# A nanobody against a putative Caldisphaera transcriptional regulator

The target was a putative transcriptional regulator from Caldisphaera: MSQDKCELTQNLWEKLAKKWTLAVVYNLGKSNGSGFNELKNNIGNISPSSLVERLTELESMGIIKREVIPNKPPRVLYKLTKKGEELYNILDQLVSWYLKNSEVIIGNKEIA

The starting binder was a 112-residue nanobody: EVQLVESGGGLVQAGGSLRLSCVASGIDISDDALAWYRQPPGNERDWVATIFQDETEYADSVKGRFTVSRDNAKNTLYLQMNSLEPEDTATYYCWDINYNIWGQGTLVTVSS

Co-folded model of the target and the binder:
């Protein structure tokens, strides 16, 4: 394995394995853009400073982008890039695998 | 026009106190995530504190000495800085995370 590939892969995993990072990507993939408050509420127990850090890192990696909606005042939405959508599709498969192999009942299953 | 304007900076002796204000105009900050950052001379901008609803969070270096708060009726964010140290010398900026709007900064100088 080339030294460049090993280092790049390890660095990528270190960034993606941070708490909340994949939750941010996953939640953005389920929407057509989210503002800061909506995203924080959807993830739940993430602190504002942690969310800022994760968004900044994901933007620097080209996984998400910040879009300014021309309102009065302007609004900021976070969206997945094309690269981010590819990552989301992988995460969605991982979630599906986990749910098949888990006793957790998901919310789309009807409860009598 | 949307603006954040910081004030309250100045020269203070070590061990002293200052209160910074950040007055918002053109937006209502009541539901926003708001933060204080600081930029020491010749250094990068560092996170100081964040407030969102009733949730506050502080950098380790200022915890116990600084208090972030807001007065929604005055559309103003505050930073109470106690037990100031020379290492607290910086330009302090307020940031509305939701709108991605920064103030112009206020200089705090702490002399030993």
């Amino acid at each position: 394995m080339s030294q460049d590939k090993c280092e790049l892969t390890q660095n990528l995993w270190e960034k993606l394995a941070k708490k909340w990072t994949l939750a941010v990507v996953y939640n953005l993939g389920k929407s057509n853009g989210s503002g800061f408050n909506e995203l924080k509420n959807n993830i739940g127990n993430i602190s504002p400073s942690s969310l800022v850090e994760r968004l900044t890192e994901l933007e620097s990696m080209g996984i998400i982008k910040r879009e300014v909606i021309p309102n009065k005042p302007p609004r900021v939405l976070y969206k997945l890039t094309k690269k981010g959508e590819e990552l989301y599709n992988i995460l969605d498969q991982l979630v599906s695998w986990y749910l098949k192999n888990s006793e957790v009942i998901i919310g789309n299953k009807e409860i009598a | 026009e949307v603006q954040l304007v910081e004030s309250g900076g100045g020269l203070v002796q070590a061990g002293g106190s200052l209160r910074l204000s950040c007055v918002a105009s053109g937006i209502d900050i009541s539901d926003d995530a708001l933060a204080w950052y600081r930029q020491p001379p010749g250094n990068e901008r560092d996170w100081v504190a964040t407030i969102f609803q009733d949730e506050t969070e502080y950098a380790d270096s200022v915890k116990g000495r600084f208090t972030v708060s807001r007065d929604n009726a005055k559309n103003t964010l505050y930073l109470q800085m106690n037990s100031l140290e020379p290492e607290d010398t910086a330009t302090y900026y307020c940031w509305d995370i939701n709108y991605n709007i920064w103030g112009q900064g206020t200089l705090v100088t702490v002399s030993s």

Residues are numbered sequentially along each chain, without an antibody numbering scheme. All structures and binding effects were computed rather than measured.

The target site offered nonpolar surfaces at helical Phe36, Pro48 and Val52 and at loop residues Pro73 and Pro74. Among them lay polar Asn37, Ser47 and Ser49 and positively charged Lys40, Arg66 and Arg75. The binder's CDR2 covered the region around target Pro48, while CDR1 and CDR3 shared Phe36, Asn37 and the proline loop.

## Round 1: Ile97 to Met

Replacing binder Ile97 with Met was predicted to weaken binding. This CDR3 isoleucine had rested against target Phe36 and Val52. The variant could not be placed reliably, so a preference for a branched side chain was only an inference.

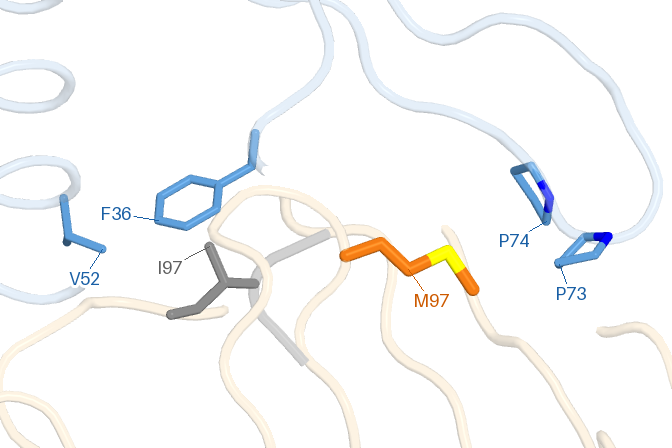
Ile97 to Met, with the old side chain gray, the new one orange, and target Phe36, Val52, Pro73 and Pro74 blue. These views use one predicted model apiece and draw its polar contacts as dashes; the text follows the consensus of the predictions, so the two can differ.

## Round 2: Tyr99 to Met

With binder Tyr99 changed to Met, the complex was expected to be more stable. Methionine kept the tyrosine's contacts with target Pro73 and Pro74 and added Arg75, while its CDR3 neighbor Asn98 gained a backbone-to-backbone hydrogen bond with target Val76. The flexible side chain may have let the loop settle closer. This variant became the template.

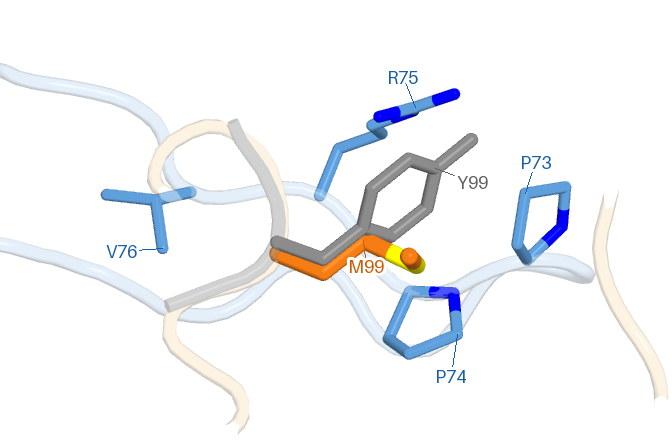
Tyr99 to Met beside target Pro73, Pro74, Arg75 and Val76.

## Round 3: Phe52 to Met

Modeling binder Phe52 to Met suggested greatly impaired binding. The CDR2 ring had lain against target Asn37, Lys40 and Pro48, and no dependable arrangement emerged for the variant.

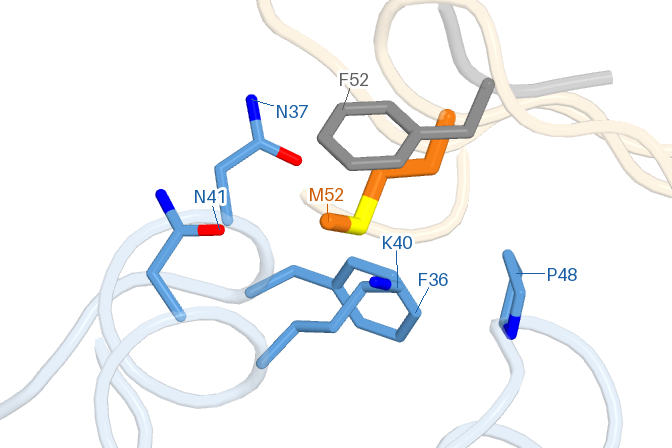
Phe52 to Met near target Asn37, Lys40 and Pro48.

## Round 4: Asn100 to Pro

Binder Asn100 to Pro was predicted to weaken binding. The asparagine, in CDR3, had only grazed target Arg66 and Val76, and the variant's placement was uncertain. Proline restricts the backbone and may have distorted the loop.

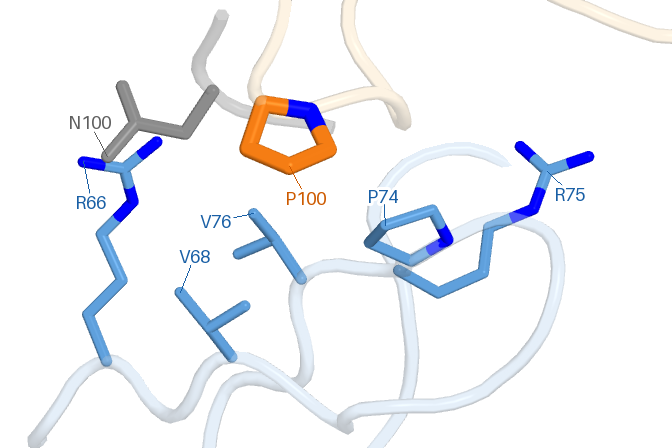
Asn100 to Pro near target Arg66 and Val76.

## Round 5: Phe52 to Met, Gln53 to Glu and Asn100 to Asp

Together these binder replacements enhanced predicted affinity, and all three entered the template. Asp100 turned a marginal contact into a salt bridge with target Arg66. Met52 touched the same three target residues as the phenylalanine, and position 53 made no steady contact before or after.

The salt bridge was a plausible source of the gain, but no variant isolated it. Met52, very unfavorable alone, was tolerated in this company.

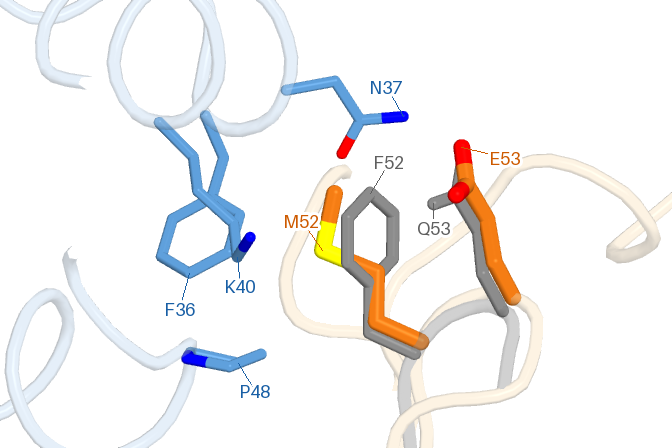
Phe52 to Met and Gln53 to Glu, with target Phe36, Asn37, Lys40 and Pro48.

## Round 6: Thr56 to Leu and Ile101 to Ala

Computed binding for this pair showed a gain over the template, and both replacements were kept. Neither binder position, 56 in CDR2 or 101 in CDR3, touched the target steadily before or after. Binder Val2 gained a contact with target Pro74, which hinted at an indirect effect, but the contacts offered no fuller explanation.

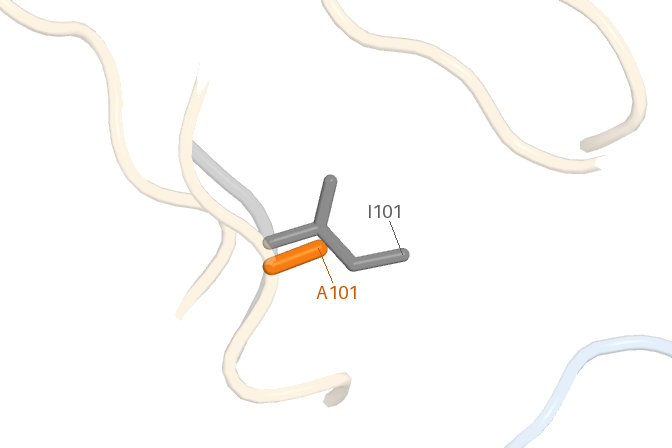
Ile101 to Ala, with no target residue near enough to be drawn.

## Round 7: Ile27 to Asp and Ala33 to Pro

With these two CDR1 replacements, the modeled complex was less stable. Binder positions 27 and 33 still met target Pro73 and Phe36, respectively, and Met99 picked up a contact with Pro73. However, the binder lost the Asp31 backbone hydrogen bond to Asn37, along with the contacts of Val2 with Pro74 and Ile97 with Val52. Either a charge against a nonpolar ring or a stiffened backbone could have been responsible.

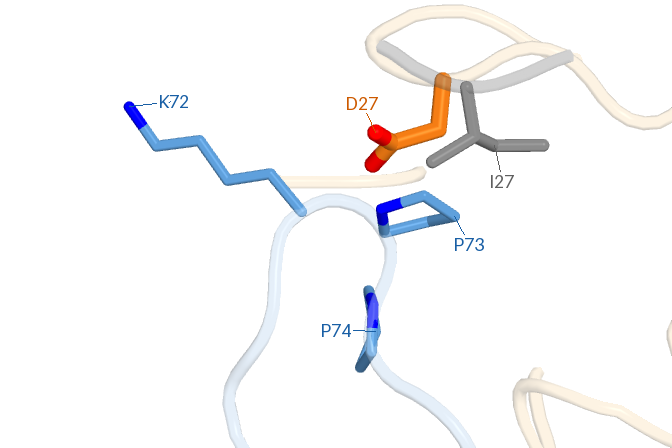
Ile27 to Asp beside target Lys72, Pro73 and Pro74.

## Round 8: Ile27 to Met and Glu57 to Leu

In the model, this pair appeared to impair binding severely and gave no trustworthy structure. Binder Ile27 had touched target Pro73, while Glu57 in CDR2 had hydrogen-bonded to target Ser47 and to both the side chain and backbone of Ser49. A leucine side chain cannot make those bonds, a likely cost, although position 27 may have contributed.

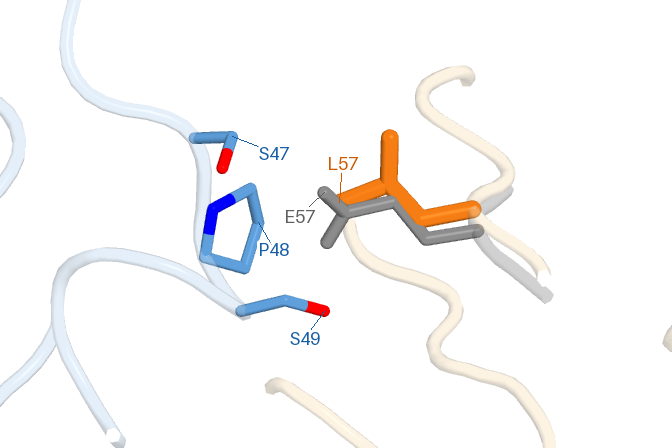
Glu57 to Leu beside target Ser47, Pro48 and Ser49.

## Round 9: Ala33 to Leu, Glu57 to His and Ile97 to Leu

These binder replacements were predicted to weaken binding greatly, and the new contacts could not be established. The carboxylate facing target Ser47 and Ser49 was again removed, and two side chains resting on target Phe36 changed shape. Lost hydrogen bonds and crowding were both possible causes.

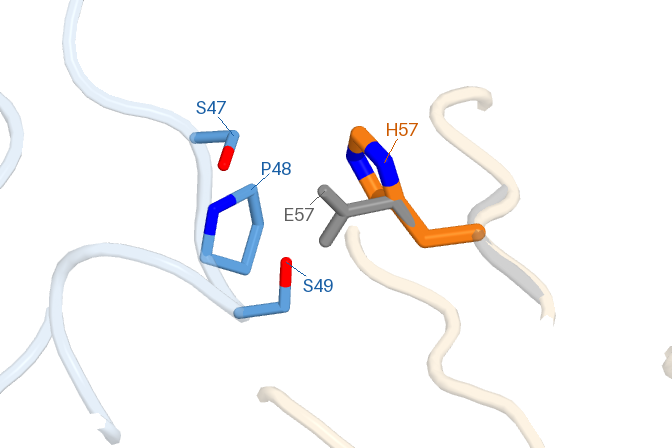
Glu57 to His, overlaid on the template's pose, with target Ser47, Pro48 and Ser49.

## Round 10: Ala33 to Thr and Asp100 to Glu

This pair sharply reduced predicted affinity. Binder Thr33 stayed on target Phe36 and added a hydrogen bond to Asn37, while Glu100 kept the Arg66 salt bridge and lay against Val76. Elsewhere, binder Val2, Glu57 and Ile97 lost their packing with target Pro74, Ser49 and Val52, respectively. The larger side chains may have gained local contacts at the expense of the overall fit.

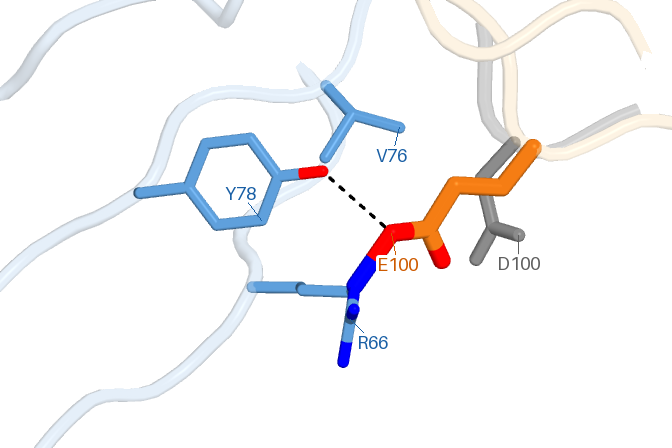
Asp100 to Glu with target Arg66, Val76 and Tyr78.

## Round 11: Ile97 to Pro

For binder Ile97 to Pro, the computed result was a large loss relative to the template. No reliable binding geometry was found. Proline probably could not cover target Phe36 and Val52 as isoleucine had, and it may also have bent CDR3.

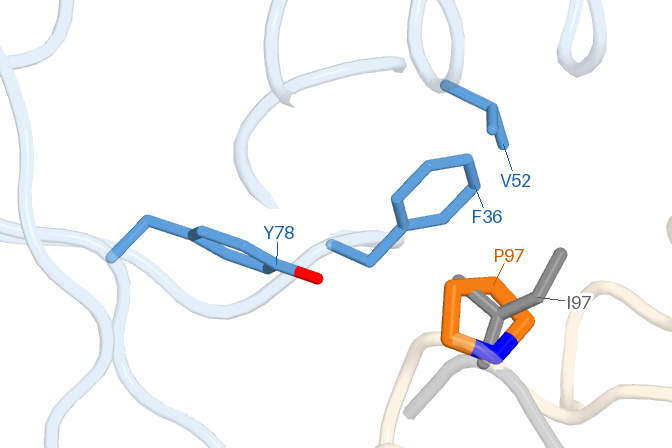
Ile97 to Pro with target Phe36, Val52 and Tyr78.

## Round 12: Asp31 to Val, Glu55 to Tyr and Asn98 to His

With these replacements, the complex was expected to be far less stable, and its geometry was unresolved. In the template, binder Asp31 and Asn98 had hydrogen-bonded to target Asn37, Asn98 had also engaged Arg75 and Val76, and Glu55 had paired with Lys40. All three CDRs changed, so the loss could not be assigned to one replacement.

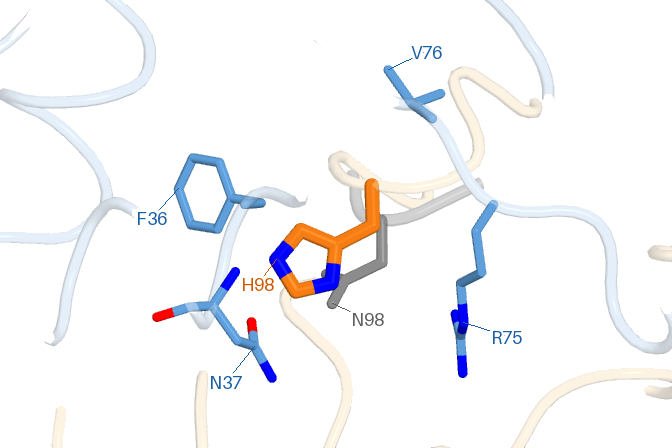
Asn98 to His, overlaid on the template's pose, with target Phe36, Asn37, Arg75 and Val76.

## Round 13: Ile97 to Val

Binder Ile97 to Val appeared to impair modeled binding. Valine still touched target Phe36 and Val52, so no lost partner explained the result. Being one carbon smaller, it may have filled the space less well, which suggested that branching alone was insufficient.

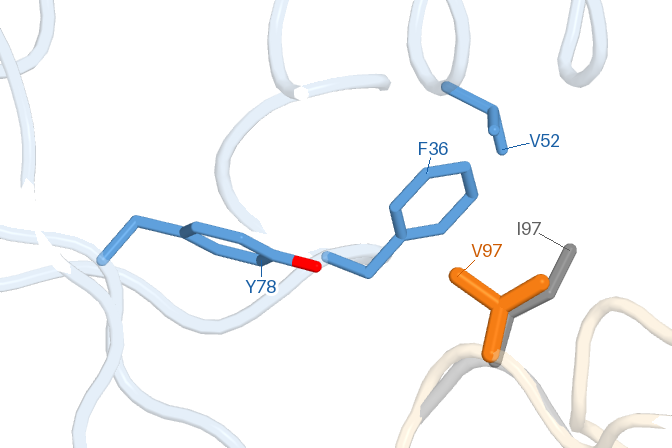
Ile97 to Val with target Phe36, Val52 and Tyr78.

## Round 14: Asp32 to Ser, Glu57 to Gly and Asn98 to Gly

This combination was predicted to weaken binding greatly and could not be positioned with confidence. It removed the binder's Asp32 charge, which had paired with target Arg75, and the side chains that had bonded to target Ser47, Ser49 and Asn37. The two glycines may also have loosened the loops.

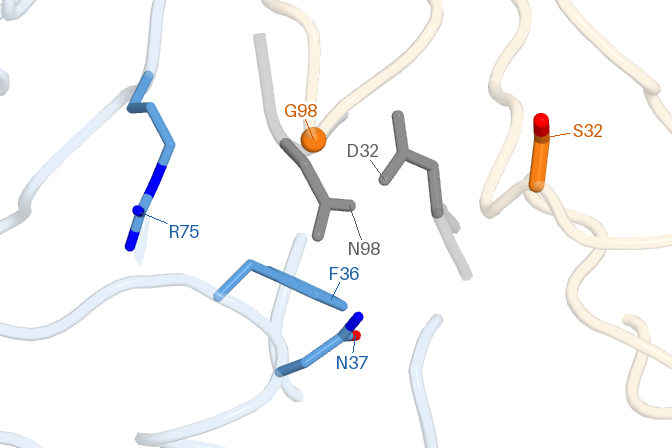
Asn98 to Gly and Asp32 to Ser, with target Phe36, Asn37 and Arg75.

## Round 15: Glu55 to Trp

Binder Glu55 to Trp was roughly neutral for predicted affinity, and the template kept glutamate. That CDR2 residue had formed a salt bridge with target Lys40 and touched Pro48, whereas tryptophan spread over Lys40, Ile46, Ser47 and Pro48. Broader packing seemed to offset the lost charge pair.

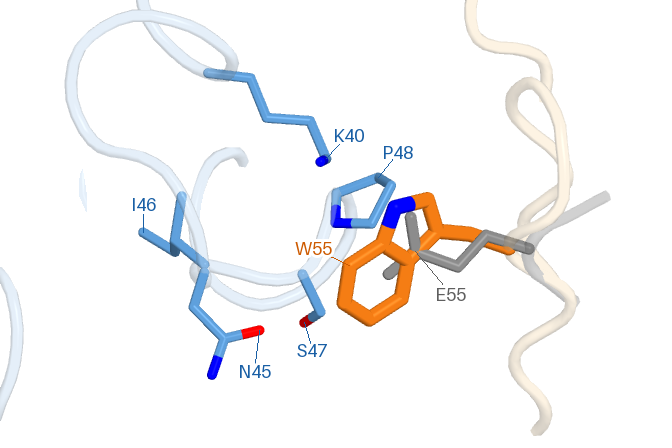
Glu55 to Trp with target Lys40, Ile46, Ser47 and Pro48.

## Round 16: Thr50 to Tyr

For binder Thr50 to Tyr, computed binding showed a gain over the template, and the replacement was kept. The CDR2 threonine had scarcely reached target Pro48 and Ser49, but tyrosine lay against both and against Val52. The ring probably filled underused space, outweighing the lost contacts of binder Met52 with Pro48 and Ile97 with Val52.

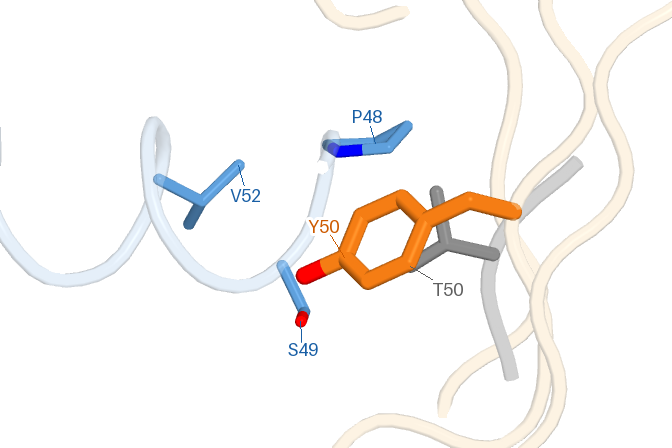
Thr50 to Tyr with target Pro48, Ser49 and Val52.

## The final design and what the target favored

The best design came from round 16: EVQLVESGGGLVQAGGSLRLSCVASGIDISDDALAWYRQPPGNERDWVAYIMEDELEYADSVKGRFTVSRDNAKNTLYLQMNSLEPEDTATYYCWDINMDAWGQGTLVTVSS

It carried Thr50 to Tyr, Phe52 to Met, Gln53 to Glu, Thr56 to Leu, Tyr99 to Met, Asn100 to Asp and Ile101 to Ala. Its predicted binding was far better than the starting design's, and its interface was modeled with confidence.

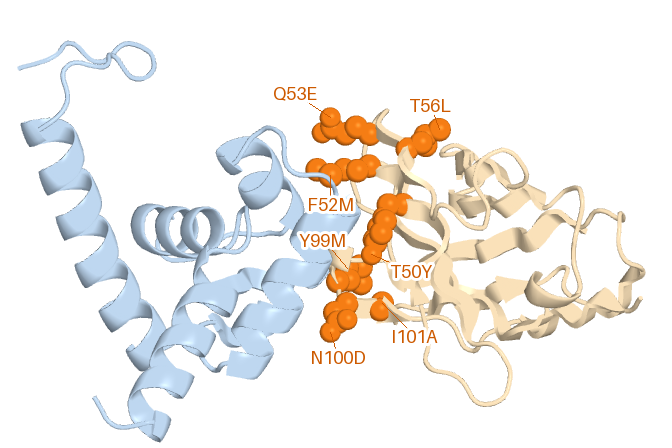
The final complex, with the target pale blue, the binder pale orange and the changed side chains as orange spheres.

The predictions favored closely fitted packing, best supported by single replacements at three binder positions: tyrosine at 50 over target Pro48, Ser49 and Val52, isoleucine at 97 against Phe36, and methionine at 99 on the proline loop. Evidence from combined replacements also favored a small Ala33 and a set of polar partners: binder Glu57 for target Ser47 and Ser49, Asn98 for Asn37 and Val76, Asp32 for Arg75, and Asp100 for Arg66. Binder position 55 accepted either glutamate or tryptophan beside target Lys40.

In the binder, the predictions disfavored proline at 97 or 100, methionine or valine at 97, and Met52 without its accompanying replacements. Every combination that enlarged Ala33 or removed Glu57 also fared worse, although neither change was examined alone.